Mutating a minibinder against thymidylate kinase

The target was a gammaproteobacterial thymidylate kinase, possibly just one domain of it. The site combined strand and loop residues near its N-terminus, the start of a helix, and its C-terminal tail. All structures and outcomes here were computed rather than measured, with changes in binding reflecting how a prediction judged each variant's interface.

Target sequence: MDLMHAQAEFEAGHLTGAAAEPSEKGNGWHLLFHTPTGKIEMLTDHSGHERLYHTLKQVTEVGRDIGFESIRVEEHF

Starting binder, 94 residues: SEKEKEEKAVIDLFAKRLEKIAEIKDEKEKERRGELFEEIFIEEVVELGFSFDDTIRILYFIMKEVAKKYPGEREFLRKLFRKVERELKEVFGQ

Folding the sequences together gives this model.
């Protein structure tokens, strides 16, 4: 989902949490959203391409801008 | 790159060490060995000059590799991950 969708889903109460996950393809971080069904959604650009942030601090700030109080590193490995 | 090769070598080495810990049946010994793993891992990544972000990525991939092979050990691995992450924040001033 893109940033606008993520903000709307957060405000609707449809996202149970968010986490940062390291990218397997390069140095960077993905923002993941957890849902009530257990499905994990990834932040994308408006075209549906994966959004990659360069630092953990940067991805944490994006999660806070959406409305999450805290972002932790993904632990469901 | 040279740094990427170093990362892979660290991941391989510490994943093998952690697999041996995952196999330990005595919980007290397993916990003791987990503390030793943490100490040695932090010392090595500091010596090699990895950044905080890169060190967390390395640790994440170590845990992912071990959890894939030992899925029954995921709770132990998550507890260890949180503990090492806390210590890394202190070491790197985060």

The binder initially docked through helices 3 and 4, covering the target's hydrophobic Pro22, Trp29, Val73 and Phe77 and reaching its acidic Glu21, Glu24 and Glu75. Each trial mutated the parent sequence, meaning the best binder so far, and was compared with it.

Trial 1 was Arg33Ala, which I'd call a predicted winner for binding, and it became the parent sequence. Neither side chain at this helix 2 position kept in contact with the target, so the interface didn't explain the gain.

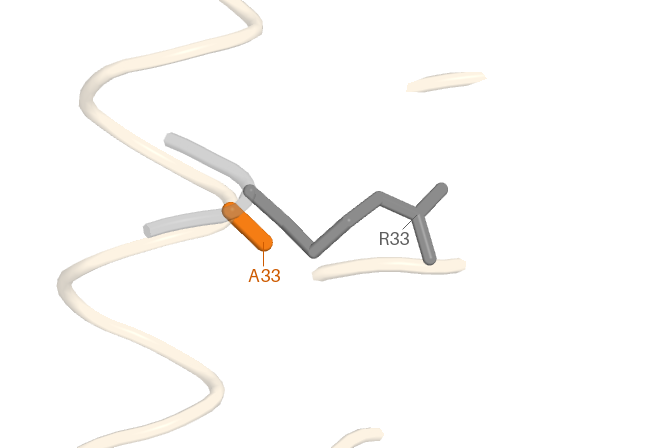
Arg33Ala, with no target residue near enough to draw; close-ups show old side chains in gray, new ones in orange and target residues in blue. Throughout, dashed lines are the polar contacts of just the one model drawn; the text goes by what most predictions agree on, which may be fewer bonds.

The Asp54Leu + Arg57Tyr + Tyr60Val variant in trial 2 was one to drop, with far worse predicted binding. On helix 3, Asp54 had only grazed the target, but Arg57 had hydrogen-bonded to target Asn27, and Tyr60 to target Glu21 while lying against Pro22, Glu74 and Phe77. The variant couldn't be placed reliably. I suspect valine's lack of a ring and hydroxyl mattered, though nothing isolated it.

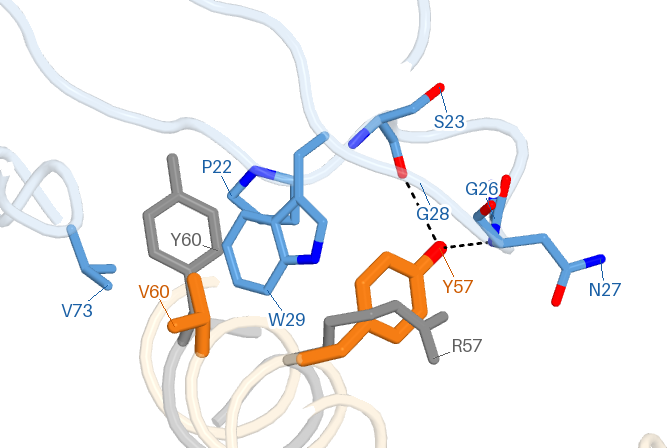
Arg57Tyr + Tyr60Val near target Pro22, Asn27, Trp29 and Val73.

With Asp26Ser + Asp53Gly + Arg57Met + Arg78Lys in trial 3, the binder was predicted to fall far below the parent sequence. No dependable complex emerged. Loop residue Asp26 had made no lasting contact, whereas Asp53 on helix 3 had hydrogen-bonded to target Trp29 and the Leu56 backbone. Glycine removed that carboxylate and may have loosened the helix, although the two arginines had made hydrogen bonds too.

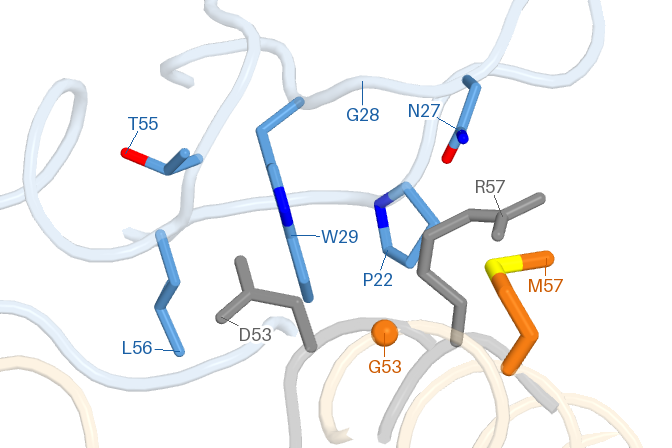
Arg57Met + Asp53Gly overlaid on the earlier pose, near target Asn27, Trp29 and Leu56.

I'd call trial 4, Tyr60Val + Leu77Pro + Phe81Ile, a heavy loser for predicted binding. Its docking was uncertain. On helix 4, Leu77 had brushed target Phe77, and Phe81 had covered target Val73, Glu75 and Phe77. Removing two aromatic rings and putting proline into a helix were both plausible causes.

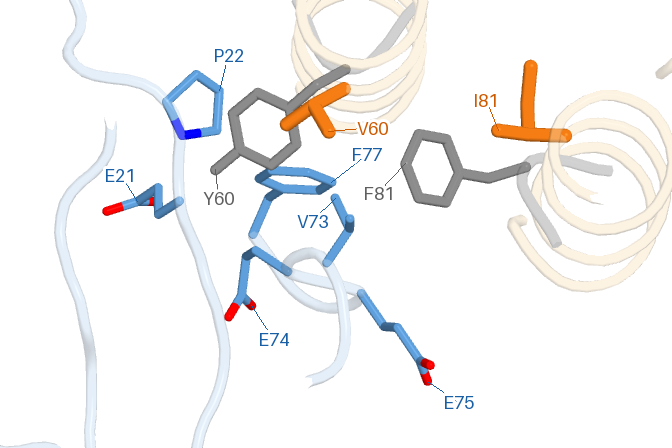
Tyr60Val + Phe81Ile beside target Glu21, Pro22, Val73 and Phe77.

Trial 5's Ile56Val + Arg78Leu + Phe81Leu variant was a discard, expected to bind far worse. Ile56 on helix 3 had rested against target Trp29 and Val73, and Arg78 on helix 4 had hydrogen-bonded to the target's Glu75 backbone. Leucines could supply neither that bond nor Phe81's flat ring, but without a trustworthy pose I couldn't divide the blame.

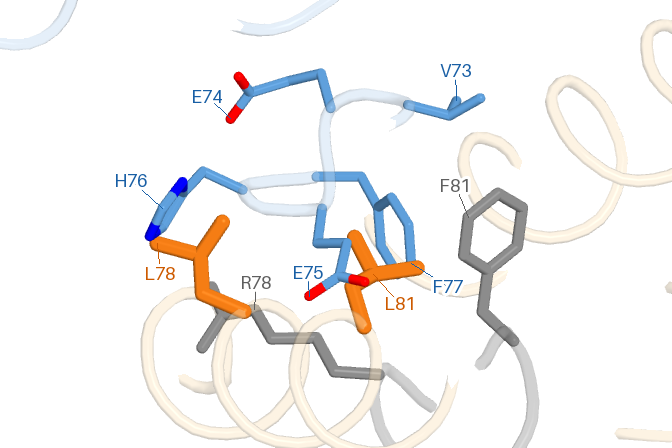
Phe81Leu + Arg78Leu overlaid on the earlier pose, along target Val73 through Phe77.

With Lys5Arg + Glu7Met + Arg78Lys in trial 6, the binder was predicted to outbind the parent sequence, and all three carried forward. Positions 5 and 7 on helix 1 stayed off the interface. Lys78 leaned on target Glu75, giving up arginine's backbone bond and Phe77 contact. Binder Arg57 also lost its bond to target Asn27, so the contacts offered no clear reason for the gain.

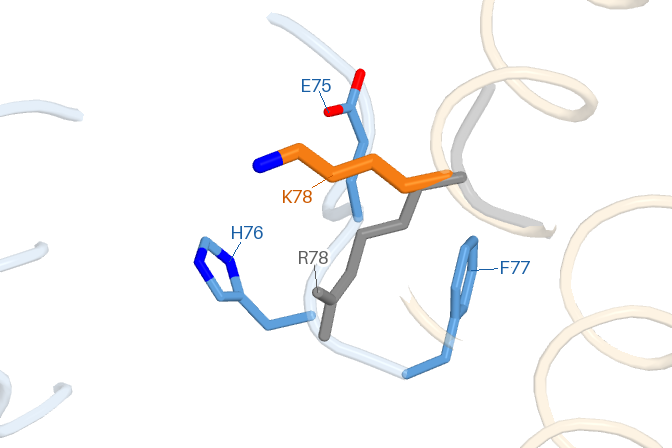
Arg78Lys beside target Glu75, His76 and Phe77.

Trial 7 was Met7Ser + Phe61Arg, which I'd call a big loser for modelled binding. Position 7 still made no lasting contact. Phe61 on helix 3 had lain against target Pro22 and Glu24, while arginine instead hydrogen-bonded to the target's Ser23 backbone. An aromatic face suits a proline ring, and a polar bond was probably poor compensation.

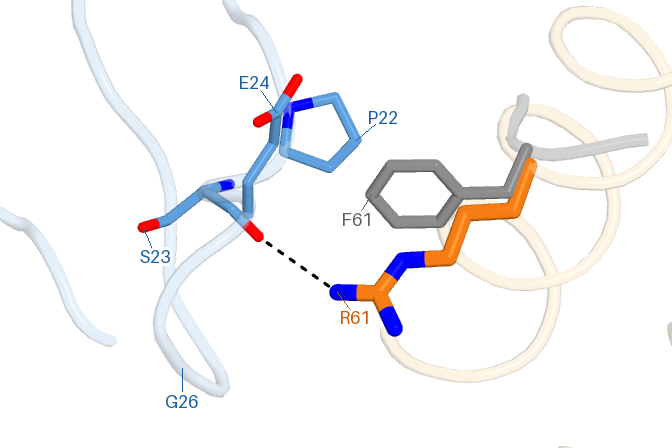
Phe61Arg near target Pro22, Ser23, Glu24 and Gly26.

The Leu36Ile + Leu48Lys + Lys78Arg variant in trial 8 brought no real predicted gain or loss, so the parent sequence stayed. The two helix 2 positions didn't engage the target. Arg78 recovered its bond to the target's Glu75 backbone and touched His76 and Phe77, which suggested that those extra contacts counted for little.

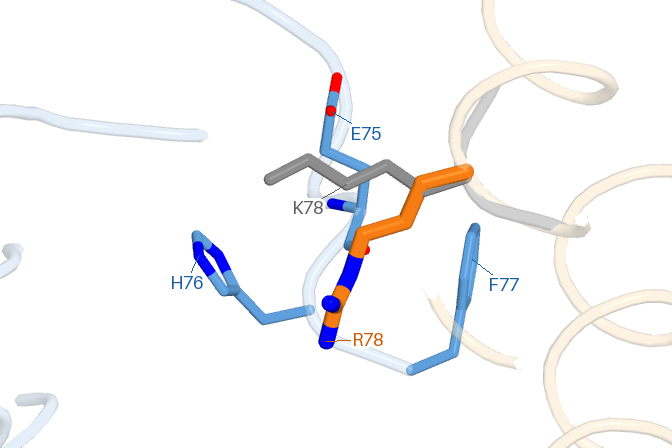
Lys78Arg beside target Glu75, His76 and Phe77.

With Tyr60Val + Phe61Ile + Glu85Ile in trial 9, computed binding fell far short of the parent sequence. The binder found no convincing position. Replacing Glu85 on helix 4 removed a negative charge near target Glu75, but any relief was presumably outweighed by losing both rings over target Pro22.

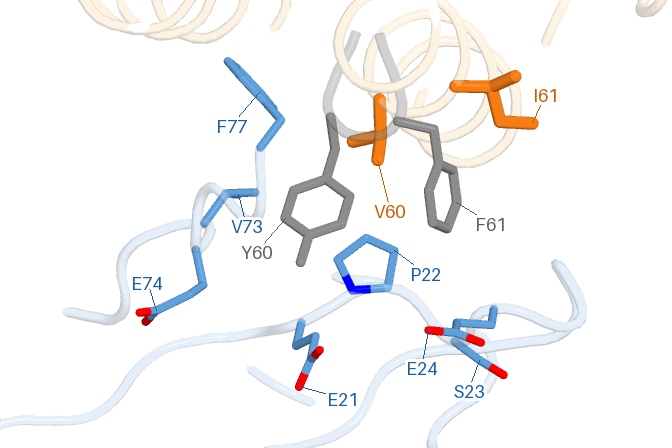
Tyr60Val + Phe61Ile near target Glu21, Pro22, Glu24 and Phe77.

I'd call trial 10, Arg17Ile + Ile56Val, a winner for predicted binding, and both mutations were kept. Position 17 on helix 1 had no steady partner on the target, and the smaller Val56 preserved the contacts with target Trp29 and Val73. Binder Asp53 shifted its packing from target Trp29 to Thr55, Arg57 regained its bond to target Asn27, and Glu85 reached target Val73. Perhaps the helices seated better, but neither mutation was tested alone.

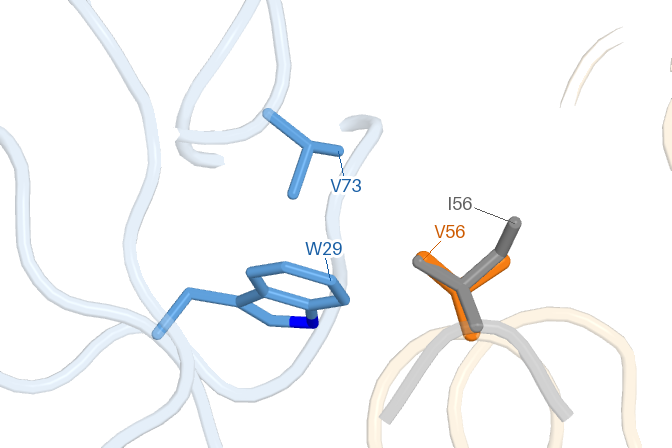
Ile56Val beside target Trp29 and Val73.

Trial 11's Asp53Val + Arg57Gln variant was one to drop, with much weaker predicted binding. The binder shifted. Val53 lay against target Leu56 and Lys57, while binder Gln57 abandoned arginine's loop contacts and took over aspartate's bonds to target Trp29 and Leu56. Binder Tyr60 lost target Glu21 and Val56 lost target Trp29, so making those bonds from a turn further along the helix apparently spoiled the fit.

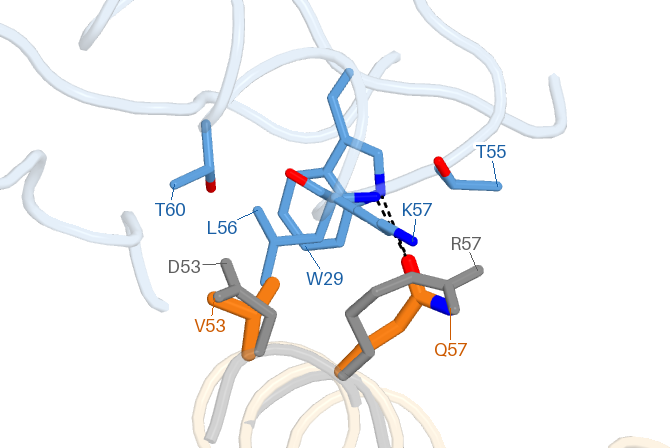
Arg57Gln + Asp53Val, with the old binder overlaid on the new pose, near target Trp29, Leu56 and Lys57.

With Asp53Asn + Phe61Val + Arg82Lys in trial 12, the binder was expected to badly underperform the parent sequence. Its placement was unreliable. Asparagine kept Asp53's shape but not its charge, which may have suited the backbone NH at target Leu56. Phe61's ring went too, however, as did Arg82 on helix 4, which had formed a salt bridge with target Glu75.

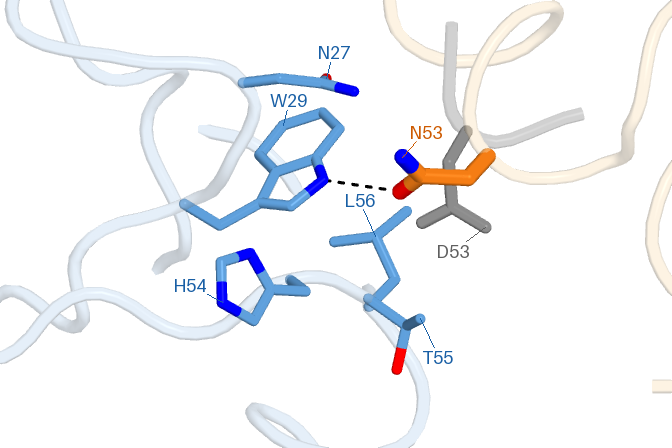
Asp53Asn near target Trp29, Thr55 and Leu56.

Trial 13 was Asp53Val + Tyr60Glu + Arg82Asn, which I'd call a severe loser for computed binding. There was no credible pose to inspect. The mutations removed side chains bonded to target Trp29, Glu21 and Glu75, and Glu60 would probably have been repelled by target Glu21 and Glu74.

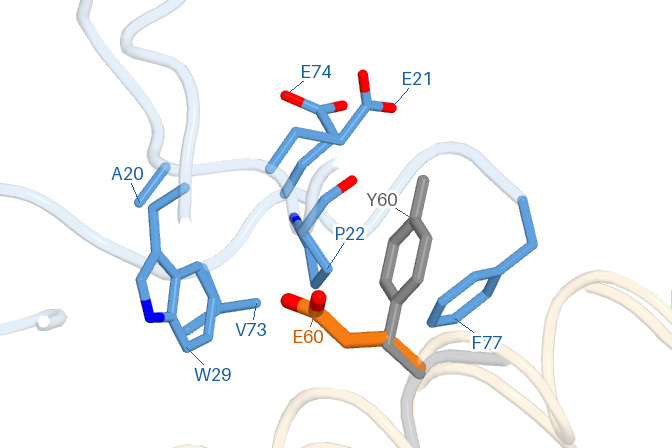
Tyr60Glu overlaid on the earlier pose, near target Glu21, Pro22, Glu74 and Phe77.

The Glu38Lys + Arg57Met + Glu85Leu variant in trial 14 was a keeper, predicted to bind better, and became the parent sequence. Position 38 on helix 2 stayed clear of the target. Met57 traded arginine's loop hydrogen bonds for packing against target Gly26 and Gly28, retaining Pro22 and Trp29. Leu85 met target Val73 as glutamate had. Better nonpolar matching may have helped, even though binder Lys64 lost its salt bridge to target Glu24. In hindsight, methionine alone was unlikely to have sunk trial 3.

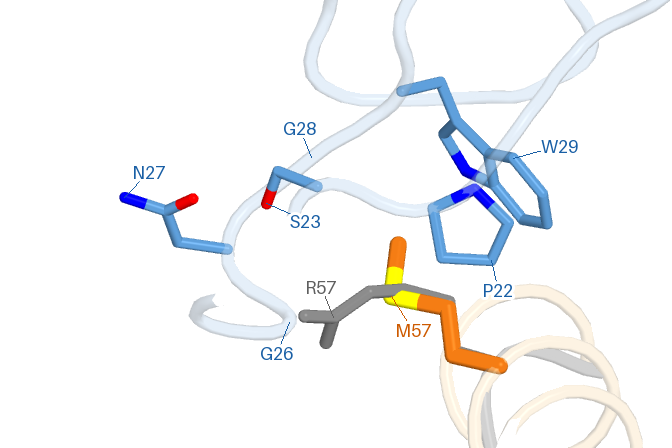
Arg57Met beside target Pro22, Gly26, Gly28 and Trp29.

With Ile42Val + Leu48Lys in trial 15, the binder roughly matched the parent sequence in predicted binding, and neither mutation was kept. Both helix 2 positions lacked stable target contacts before and after.

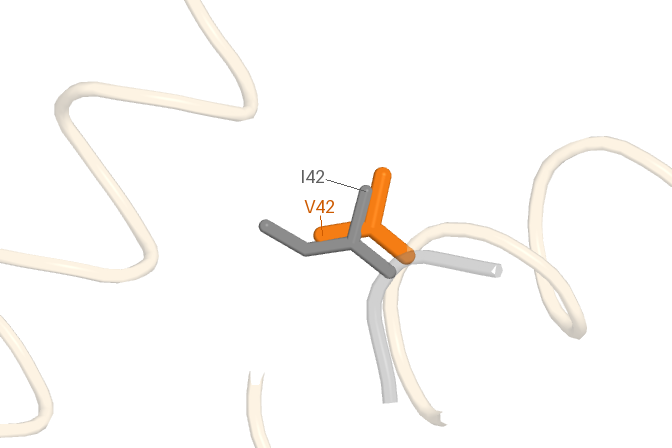
Ile42Val, with no target residue near enough to draw.

I'd call trial 16, Phe52Val + Met57His + Lys78Glu, a predicted loser for binding by a wide margin. Val52 on helix 3 lost phenylalanine's contact with target Leu56. His57 hydrogen-bonded to the target loop but gave up Trp29. Glu78 still touched target Phe77, yet brought negative charge toward an acidic tail. Any of these could have outweighed the new hydrogen bonds.

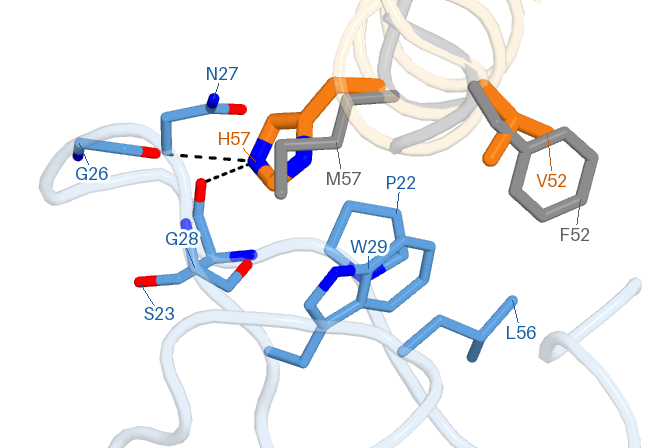
Met57His + Phe52Val near target Pro22, Asn27, Trp29 and Leu56.

Trial 17's Glu4Gln + Glu6Arg + Ala67Gly + Lys83Ala variant was a keeper, with better modelled binding. Gln4 on helix 1 made a new hydrogen bond to the target's Lys25 backbone, while positions 6 and 83 stayed off the interface. Gly67 on helix 3 only skimmed target Phe77, where alanine had packed, and binder Arg74 settled against that ring as Lys64 left it. No single mutation could be credited.

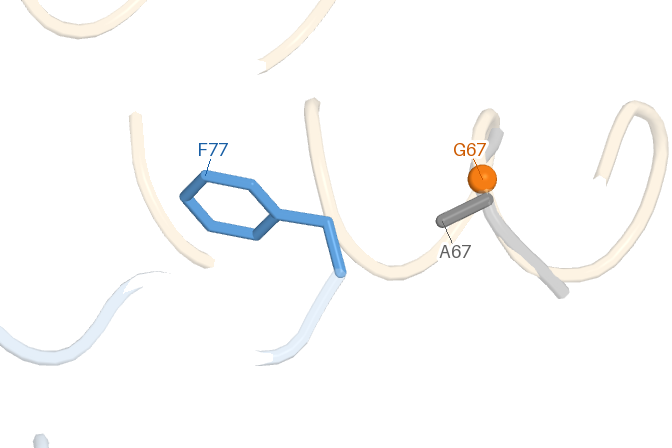
Ala67Gly beside target Phe77.

That variant was the best overall, predicted to bind far better than the start. It carried Glu4Gln + Lys5Arg + Glu6Arg + Glu7Met + Arg17Ile + Arg33Ala + Glu38Lys + Ile56Val + Arg57Met + Ala67Gly + Arg78Lys + Lys83Ala + Glu85Leu.

Final binder: SEKQRRMKAVIDLFAKILEKIAEIKDEKEKERAGELFKEIFIEEVVELGFSFDDTVMILYFIMKEVGKKYPGEREFLKKLFRAVLRELKEVFGQ

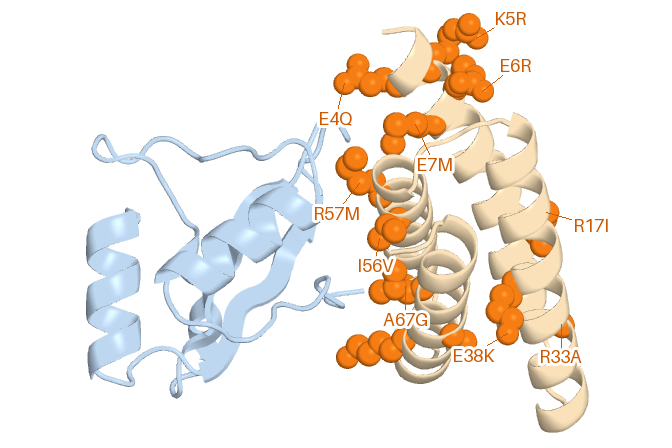
The final complex, with the target pale blue, the binder pale orange and side chains that differ from the start as orange spheres.

For this target, the predictions favored a hydrophobic face on binder helices 3 and 4. That meant aromatics at Tyr60 and Phe61 over target Pro22, at Phe81 against target Val73 and Phe77, and at Phe52 against target Leu56. Nonpolar Val56, Met57, Met63 and Leu85 filled in around target Trp29, Val73 and Phe77. The favored polar anchors were binder Asp53, bonded to target Trp29 and the Leu56 backbone, and Tyr60's hydroxyl at target Glu21. Basic residues at binder positions 74, 78 and 82 complemented the acidic tail, with lysine or arginine acceptable at 78.

Since interface mutations came in groups, the warnings are inferences. The predictions disfavored variants that shrank the aromatics, replaced Asp53, put charge at 60 or 61, aimed acid at the target's tail or placed proline in helix 4. Extra hydrogen bonds did not reliably make up for lost hydrophobic packing.